# Exploring a minibinder interface with a DUF86 protein

The target is a DUF86 domain-containing protein from Burkholderiaceae.

Target sequence: MDDDVRYLLDMKSRIARIREYTRDGRRALFGSDLLQDAVVRNIELIGYTWTCLSPDYRLRLPDFPWRLIGTRAEYLKHTHDPERLRKLIWLAVRRSVPQLERAIRQQFPELDDDPAQNPAPTAARAGSRPASKRGARAAERAVPAEEQE

Starting minibinder: PESPKAVLMSVMRWQNAGGVEGMTREEAIAKLEEVLARLKAAPADADDDLREDVIEGTEMMLDLLRR

In silico complex, binder last:
């Protein structure tokens, strides 16, 4: 099996978790250290997975400094700067994560077509909610609105 | 003169390819100082949030290495 395919699937899983954790918007995210920590952890794992991709795969995805996001979050935790940490997280959620999701969908559409190759995530189904349809519609309008915070 | 977008793209590609990975601490500091100078020398655009993120992150990496 192609290791790059496994890395891309892991990144897609991380993106889905981030969207779930942020579906209730900026104010809910800013009011919850738990959600902020969960989002940061998944961003850090995307950054690690990014370094594992072969150069050919990385070249097809947006040039965003994924590894730097994790480093900045670690710094802001060490220096106890929650205001800047929240802004960093929100900017990544609004810009970087959607850009990566679109790029993976556009560059590797075949990865969306193989649910039979992914039978293990019965537990992940409990963490993913179809009720996010209403939340996803609101999040889509907030995320693609291109407005800066 | 390098355009601000060309500098930013070059730095982001370099960071994503591993950046200072494998360098000594002193080499990494020198390289990050060079990168930061290039980023700051390019004129800011009014809608340049990504450039500000990369500058800030580069400064944070330098601060961590210098501790």

All structures and outcomes here are computed rather than measured, so read every effect on binding as a prediction.

## Round 1: D45E

Is D45E a favourable change to the binder?

Result: Yes, predicted binding improves, making this the baseline, the design to beat. The starting binder has no reliable docking position. E45 sits in a loop without lasting target contact, so its contacts don't explain the gain.

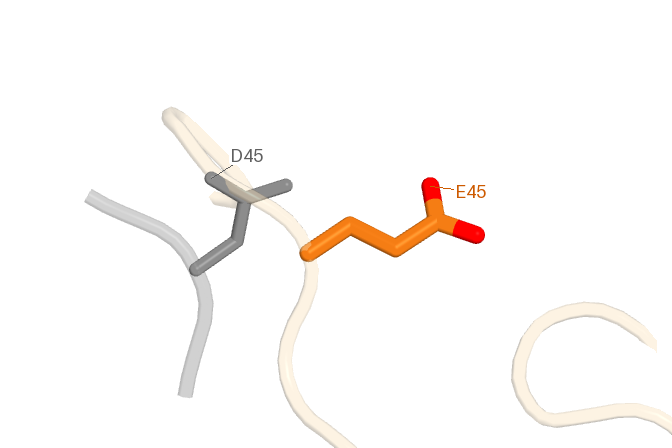
D45E, with no target residue near enough to draw; close-ups show old side chains in gray, new ones in orange and target residues in blue. Dashes in these pictures mark polar contacts in a single prediction; the text follows the consensus of the predictions, so the two can differ.

## Round 2: N16L

Does N16L sacrifice binding strength?

Result: Yes, predicted strength falls sharply. N16, in the binder's first helix, hydrogen-bonds to the backbone of target F64, W66 and R67. Leucine's side chain cannot, which probably explains why the variant has no convincing placement.

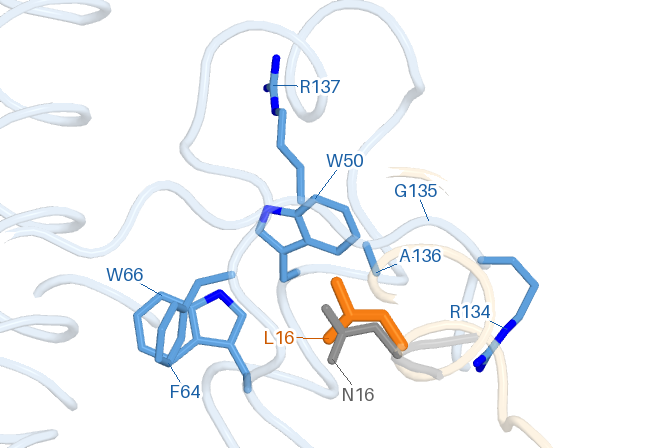
N16L overlaid on the earlier pose, near target W50, F64 and W66.

## Round 3: E56A and D63Q

Does the E56A, D63Q variant hold on more tightly?

Result: Seemingly not; its modelled grip loosens greatly. In the binder's third helix, E56 forms salt bridges with target R72 and R84, while D63 hydrogen-bonds to and rests against target Y75. With both acids replaced, docking becomes uncertain; either change could be responsible.

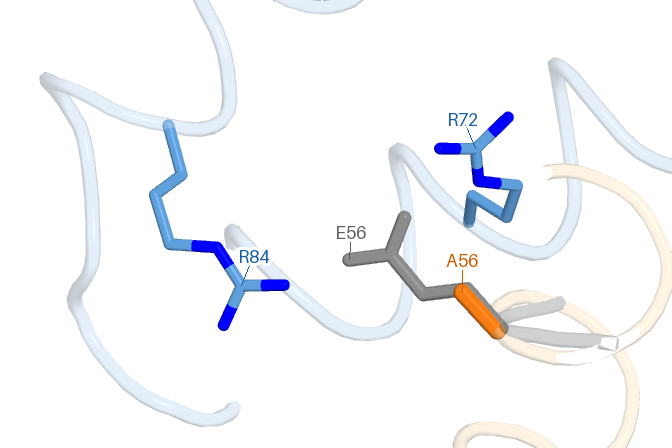
E56A overlaid on the earlier pose, near target R72 and R84.

## Round 4: R13N and N16E

Are R13N and N16E favourable together?

Result: No, the prediction is strongly unfavourable. These first-helix changes remove the charge that pairs with target D63 and the amide that bonds to the target's backbone. No clear pose emerges, and either loss could contribute.

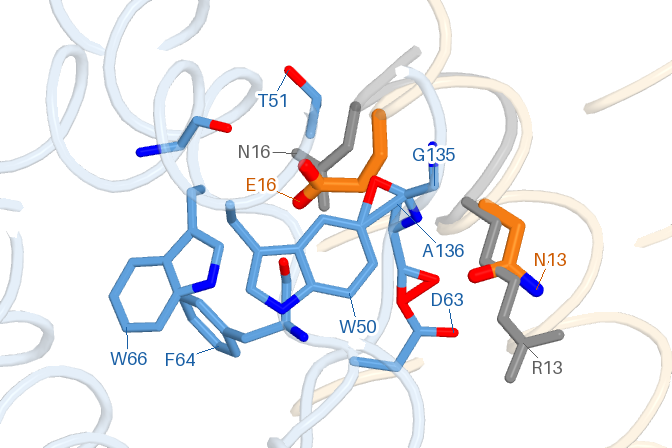
R13N and N16E on the earlier pose, near target D63, F64 and W66.

## Round 5: D53N

Does D53N cost binding strength?

Result: No, predicted strength improves greatly, and D53N joins the baseline. In the third helix, binder D53 forms a salt bridge with target R72. N53 instead hydrogen-bonds to target R72, S96 and Q99 and leans against R95. An amide both donates and accepts hydrogen bonds, which may suit this polar patch.

The binder also shifts: its Q15 backbone bonds to target R67, its L64 meets target E74, and its E56 lets go of target R84.

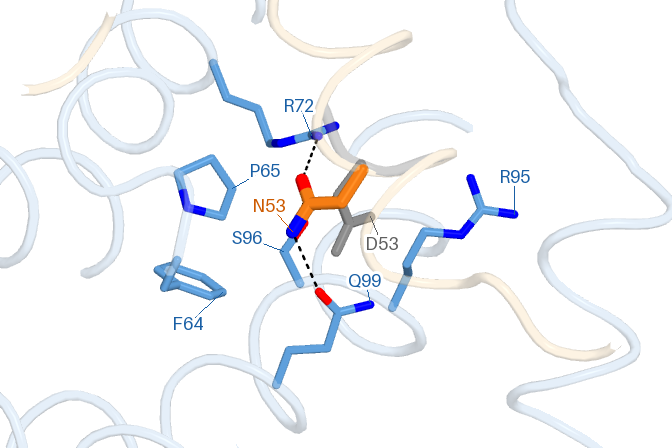
D53N near target R72, S96 and Q99, with the old binder overlaid on the new pose.

## Round 6: D63E

Does D63E tighten the binder's hold?

Result: Seemingly not; the predicted hold is much looser. Binder E63 keeps the hydrogen bond to target Y75 but no longer lies against it. The binder moves, losing its Q15 backbone bond to target R67. With charge unchanged, the extra length is the likely problem.

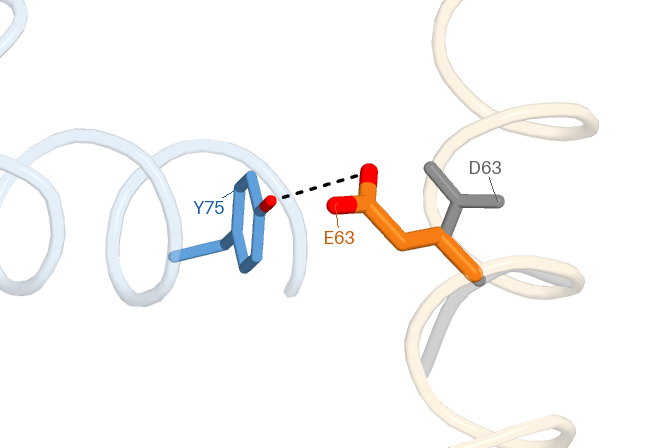
D63E beside target Y75, with the old binder overlaid on the new pose.

## Round 7: Q15L and E56L

Do Q15L and E56L favour binding?

Result: They are predicted to be neutral, so the baseline stays. Binder L15 still touches target L68 but loses the backbone bond to target R67. Binder L56 gives up salt bridges to target R72 and R95, only grazing R72 and L91. Those bridges appear dispensable in this pairing.

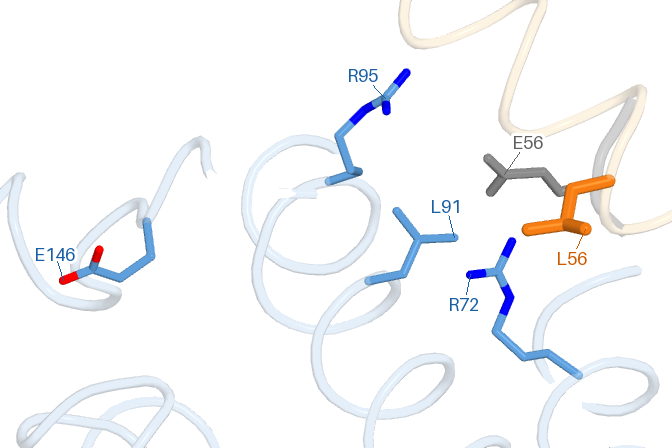
E56L near target R72, L91 and R95.

## Round 8: V54T

Does V54T sacrifice binding strength?

Result: Yes, the computed loss is large. Binder V54, in the third helix, sits against target P65. Threonine is similar in size but makes no stable contact, suggesting its hydroxyl suits the nonpolar proline poorly. The binder repositions, gaining contacts through L50 while losing others through M9, M12 and Q15.

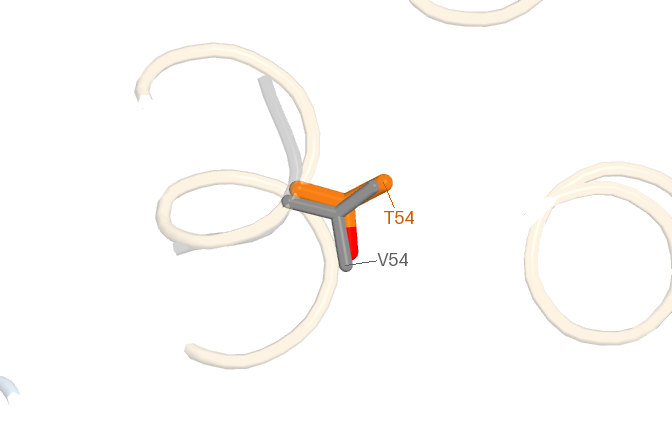
V54T, with the old binder overlaid on the new pose and no target residue near enough to draw.

## Round 9: E56R

Does the E56R variant grip more tightly?

Result: Seemingly not; its predicted grip is far weaker. A positive side chain replaces the acid paired with target R72 and R95, and no dependable pose remains. Charge repulsion is a plausible cause.

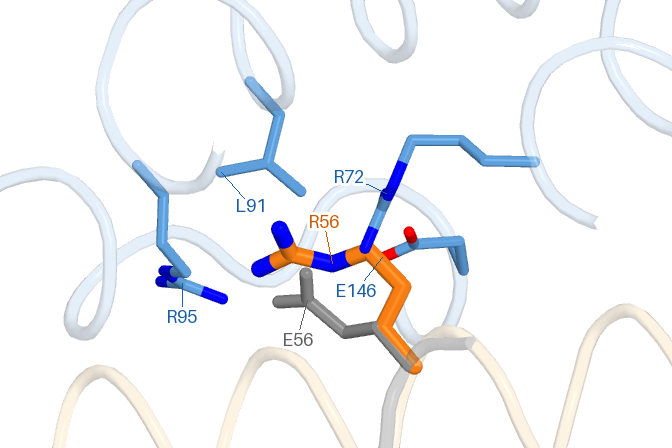
E56R on the earlier pose, near target R72, R95 and E146.

## Round 10: R67Y

Is R67Y a favourable change?

Result: No, modelled binding is much worse. The binder's terminal R67 only brushes target H78, whereas tyrosine settles against target R84. The accompanying shift breaks the binder's Q15 bond to target R67 and its L50 contact with target P65, perhaps outweighing that gain.

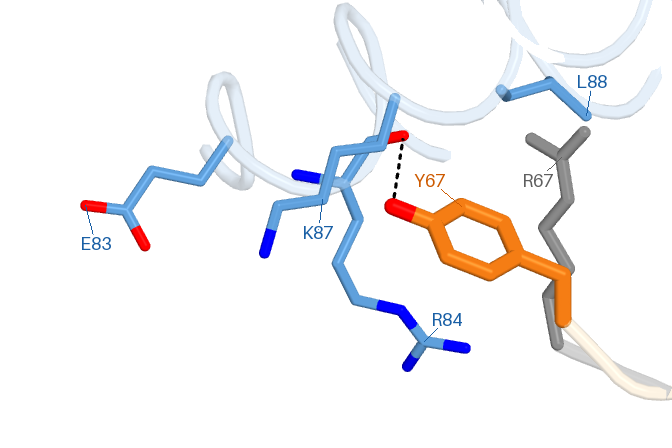
R67Y near target R84 and L88, with the old binder overlaid on the new pose.

## Round 11: D47S and E56M

Do D47S and E56M give up binding strength?

Result: Yes, a great deal is predicted to be lost. Binder D47 is a loop residue with no persistent target contact, while methionine cannot keep E56's salt bridges. Docking becomes unreliable, but round 7 tolerates losing those bridges, so contacts leave this unexplained.

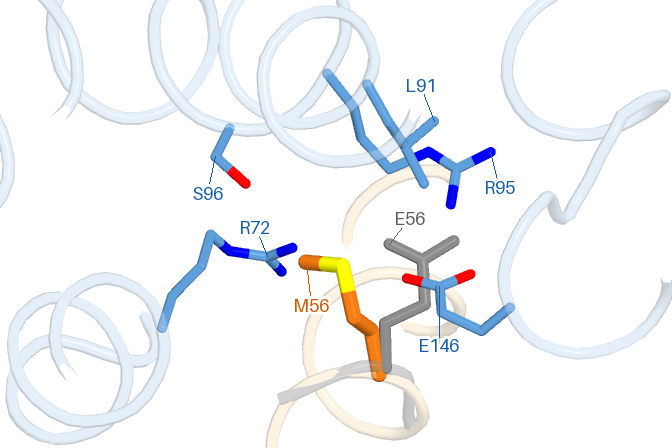
E56M on the earlier pose, near target R72, L91 and R95.

## Round 12: D49E and M61E

Does the D49E, M61E variant hold on more tightly?

Result: Seemingly yes; predicted binding improves, and both third-helix changes enter the baseline. Binder E49 trades a backbone bond to target Q99 for packing there and a salt bridge to target R102. Binder E61 keeps methionine's contact with target T71 and adds a salt bridge to target R67.

Elsewhere, binder Q15 bonds to target R67 and binder L64 meets target H78. Pairing acids with arginines probably helps, though neither change is tested alone.

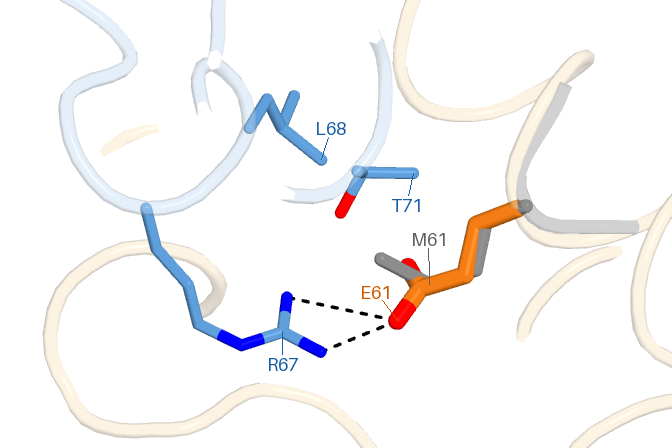
M61E near target R67, L68 and T71.

## Round 13: D63H

Is D63H favourable for binding?

Result: It is neutral in the prediction and is not kept. Histidine loses the hydrogen bond to target Y75 but stays nestled against it. Taken with D63E, this suggests that packing matters more here than the bond.

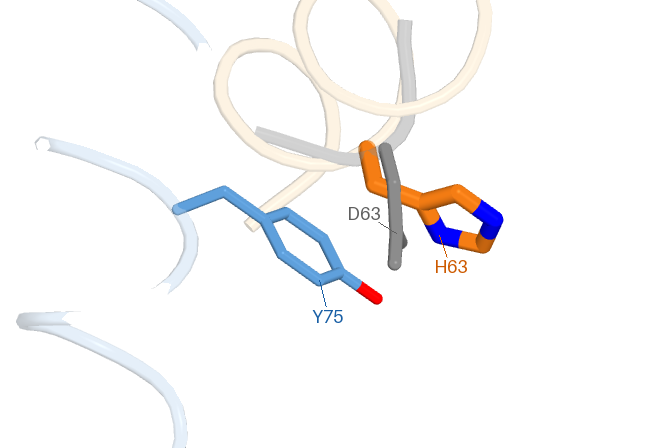
D63H beside target Y75.

## Round 14: N53L

Does N53L sacrifice binding strength?

Result: Yes, predicted strength drops steeply. Binder N53 now touches target P65 and hydrogen-bonds to target R72 and Q99. Leucine offers similar bulk without polar groups, which may be why the variant finds no settled position.

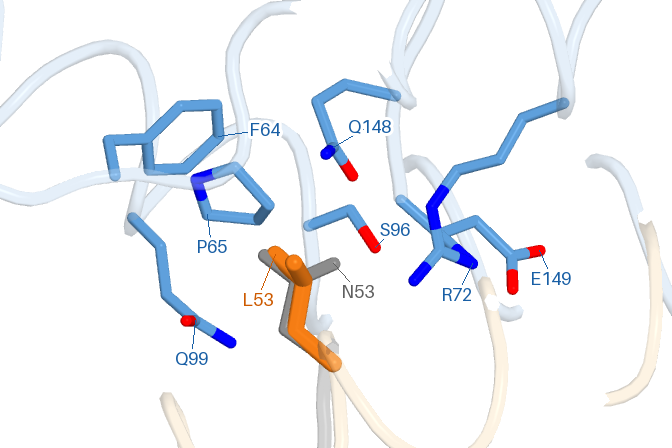
N53L on the earlier pose, near target P65, R72 and Q99.

## Round 15: E49D and E56T

Do E49D and E56T tighten the grip?

Result: Seemingly not; the modelled grip is similar, and the baseline stands. Binder D49 pairs with target R95 instead of R102 and regains its backbone bond to target Q99. Binder T56 replaces salt bridges with a hydrogen bond to target R72, while binder L64 leaves target H78. These exchanges may roughly cancel.

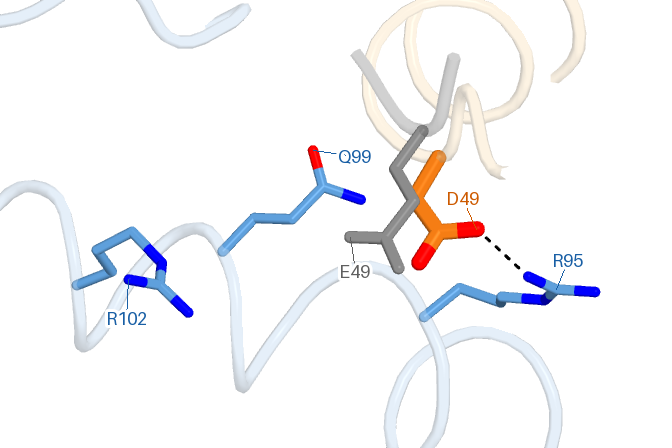
E49D near target R95, Q99 and R102.

## Round 16: N53D and M60L

Are N53D and M60L a favourable pair?

Result: No, predicted binding is far poorer. Binder D53 bonds to target R72 and S96 but not Q99. Binder L60 keeps methionine's contact with target Y75 but not R72. The binder shifts, losing contacts through M9, L50 and E52. Round 5 casts suspicion on N53D, though M60L may contribute.

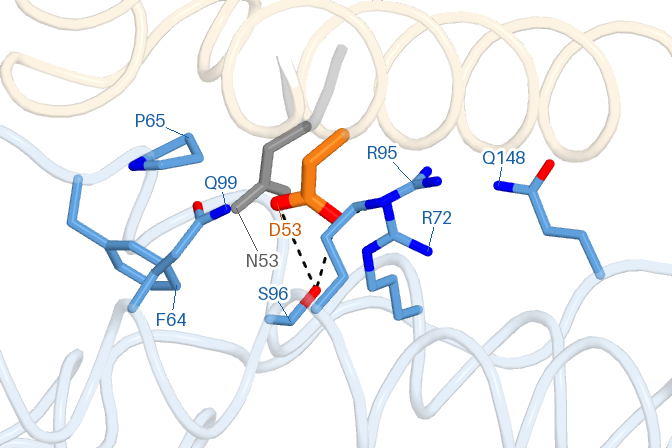
N53D near target R72, S96 and Q99.

## Round 17: G57A

Does G57A cost binding strength?

Result: No, predicted strength is preserved, though the baseline keeps glycine. Binder G57, in the third helix, scarcely reaches the target. Alanine's methyl group meets target L68 and R72, but binder L50 loses target P65, possibly offsetting the gain.

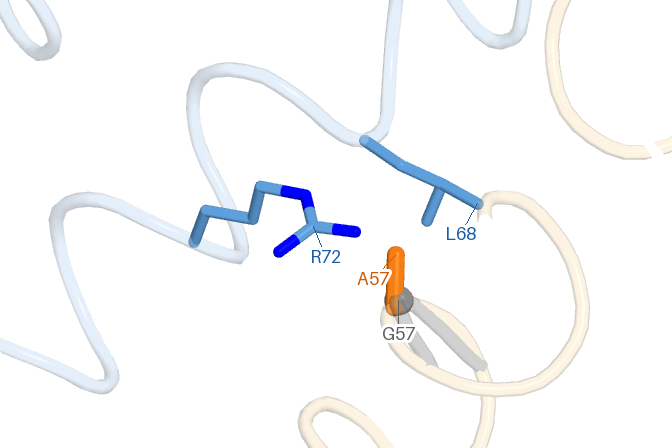
G57A near target L68 and R72.

## Round 18: M60S

Does the M60S variant hold on more tightly?

Result: Seemingly not; its computed grip weakens greatly. Binder M60 spans target R72 and Y75, while small, polar serine touches only Y75. The pose shifts, adding some contacts but breaking the binder's N16 bond to target R67 and its E52 bridge to target R95. Methionine's reach appears important.

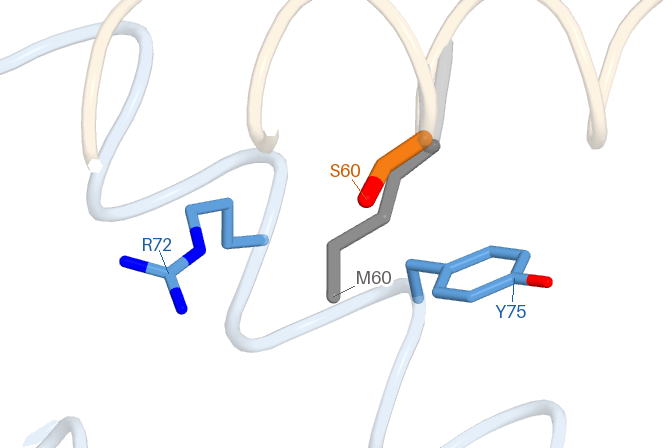
M60S near target R72 and Y75, with the old binder overlaid on the new pose.

## Round 19: N53H and L64F

Are N53H and L64F favourable?

Result: No, they are predicted to be highly unfavourable. Rings replace the binder's hydrogen-bonding N53 and its L64, which fits against target E74, Y75 and H78. No trustworthy pose remains, perhaps through crowding at either site.

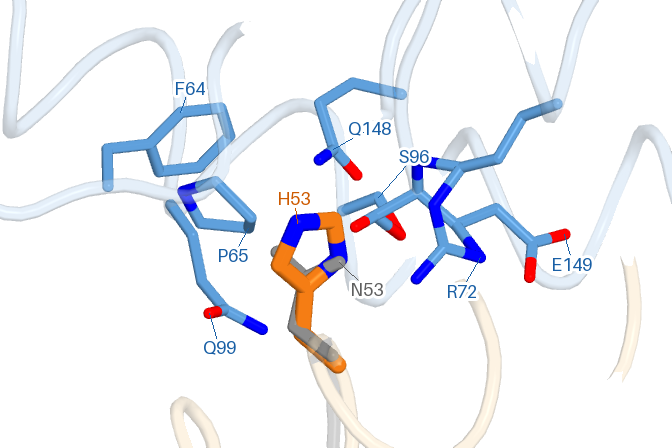
N53H on the earlier pose, near target P65, R72 and Q99.

## What this target wants from a binder

The best design comes from round 12 and carries D45E, D49E, D53N and M61E. It is predicted to bind far better than the start, with a confidently modelled interface.

Final sequence: PESPKAVLMSVMRWQNAGGVEGMTREEAIAKLEEVLARLKAAPAEADDELRENVIEGTEMELDLLRR

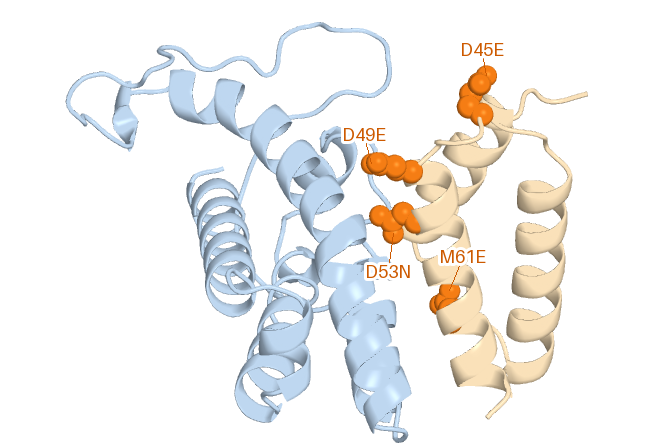
The final complex, with the target pale blue, the binder pale orange and side chains that differ from the start as orange spheres.

The predictions favour asparagine at binder positions 16 and 53, the first bonding to the backbone of target F64, W66 and R67, the second to target R72 and Q99. They also favour nonpolar packing: binder V54 against target P65, and the long M60 across target R72 and Y75.

Around these, binder acids meet target arginines: E49 with R102, E52 with R95, E56 with R72 and R95, and E21 and E61 with R67. Binder position 56 tolerates leucine or threonine in the pairings tried, 57 accepts alanine, and 63 accepts aspartate or histidine against target Y75.

The models argue against leucine at binder position 16 or 53, aspartate at 53, threonine at 54, arginine at 56, serine at 60, glutamate at 63 and tyrosine at 67. Even a conservative swap can move the whole binder, so judge each new contact alongside what is lost elsewhere.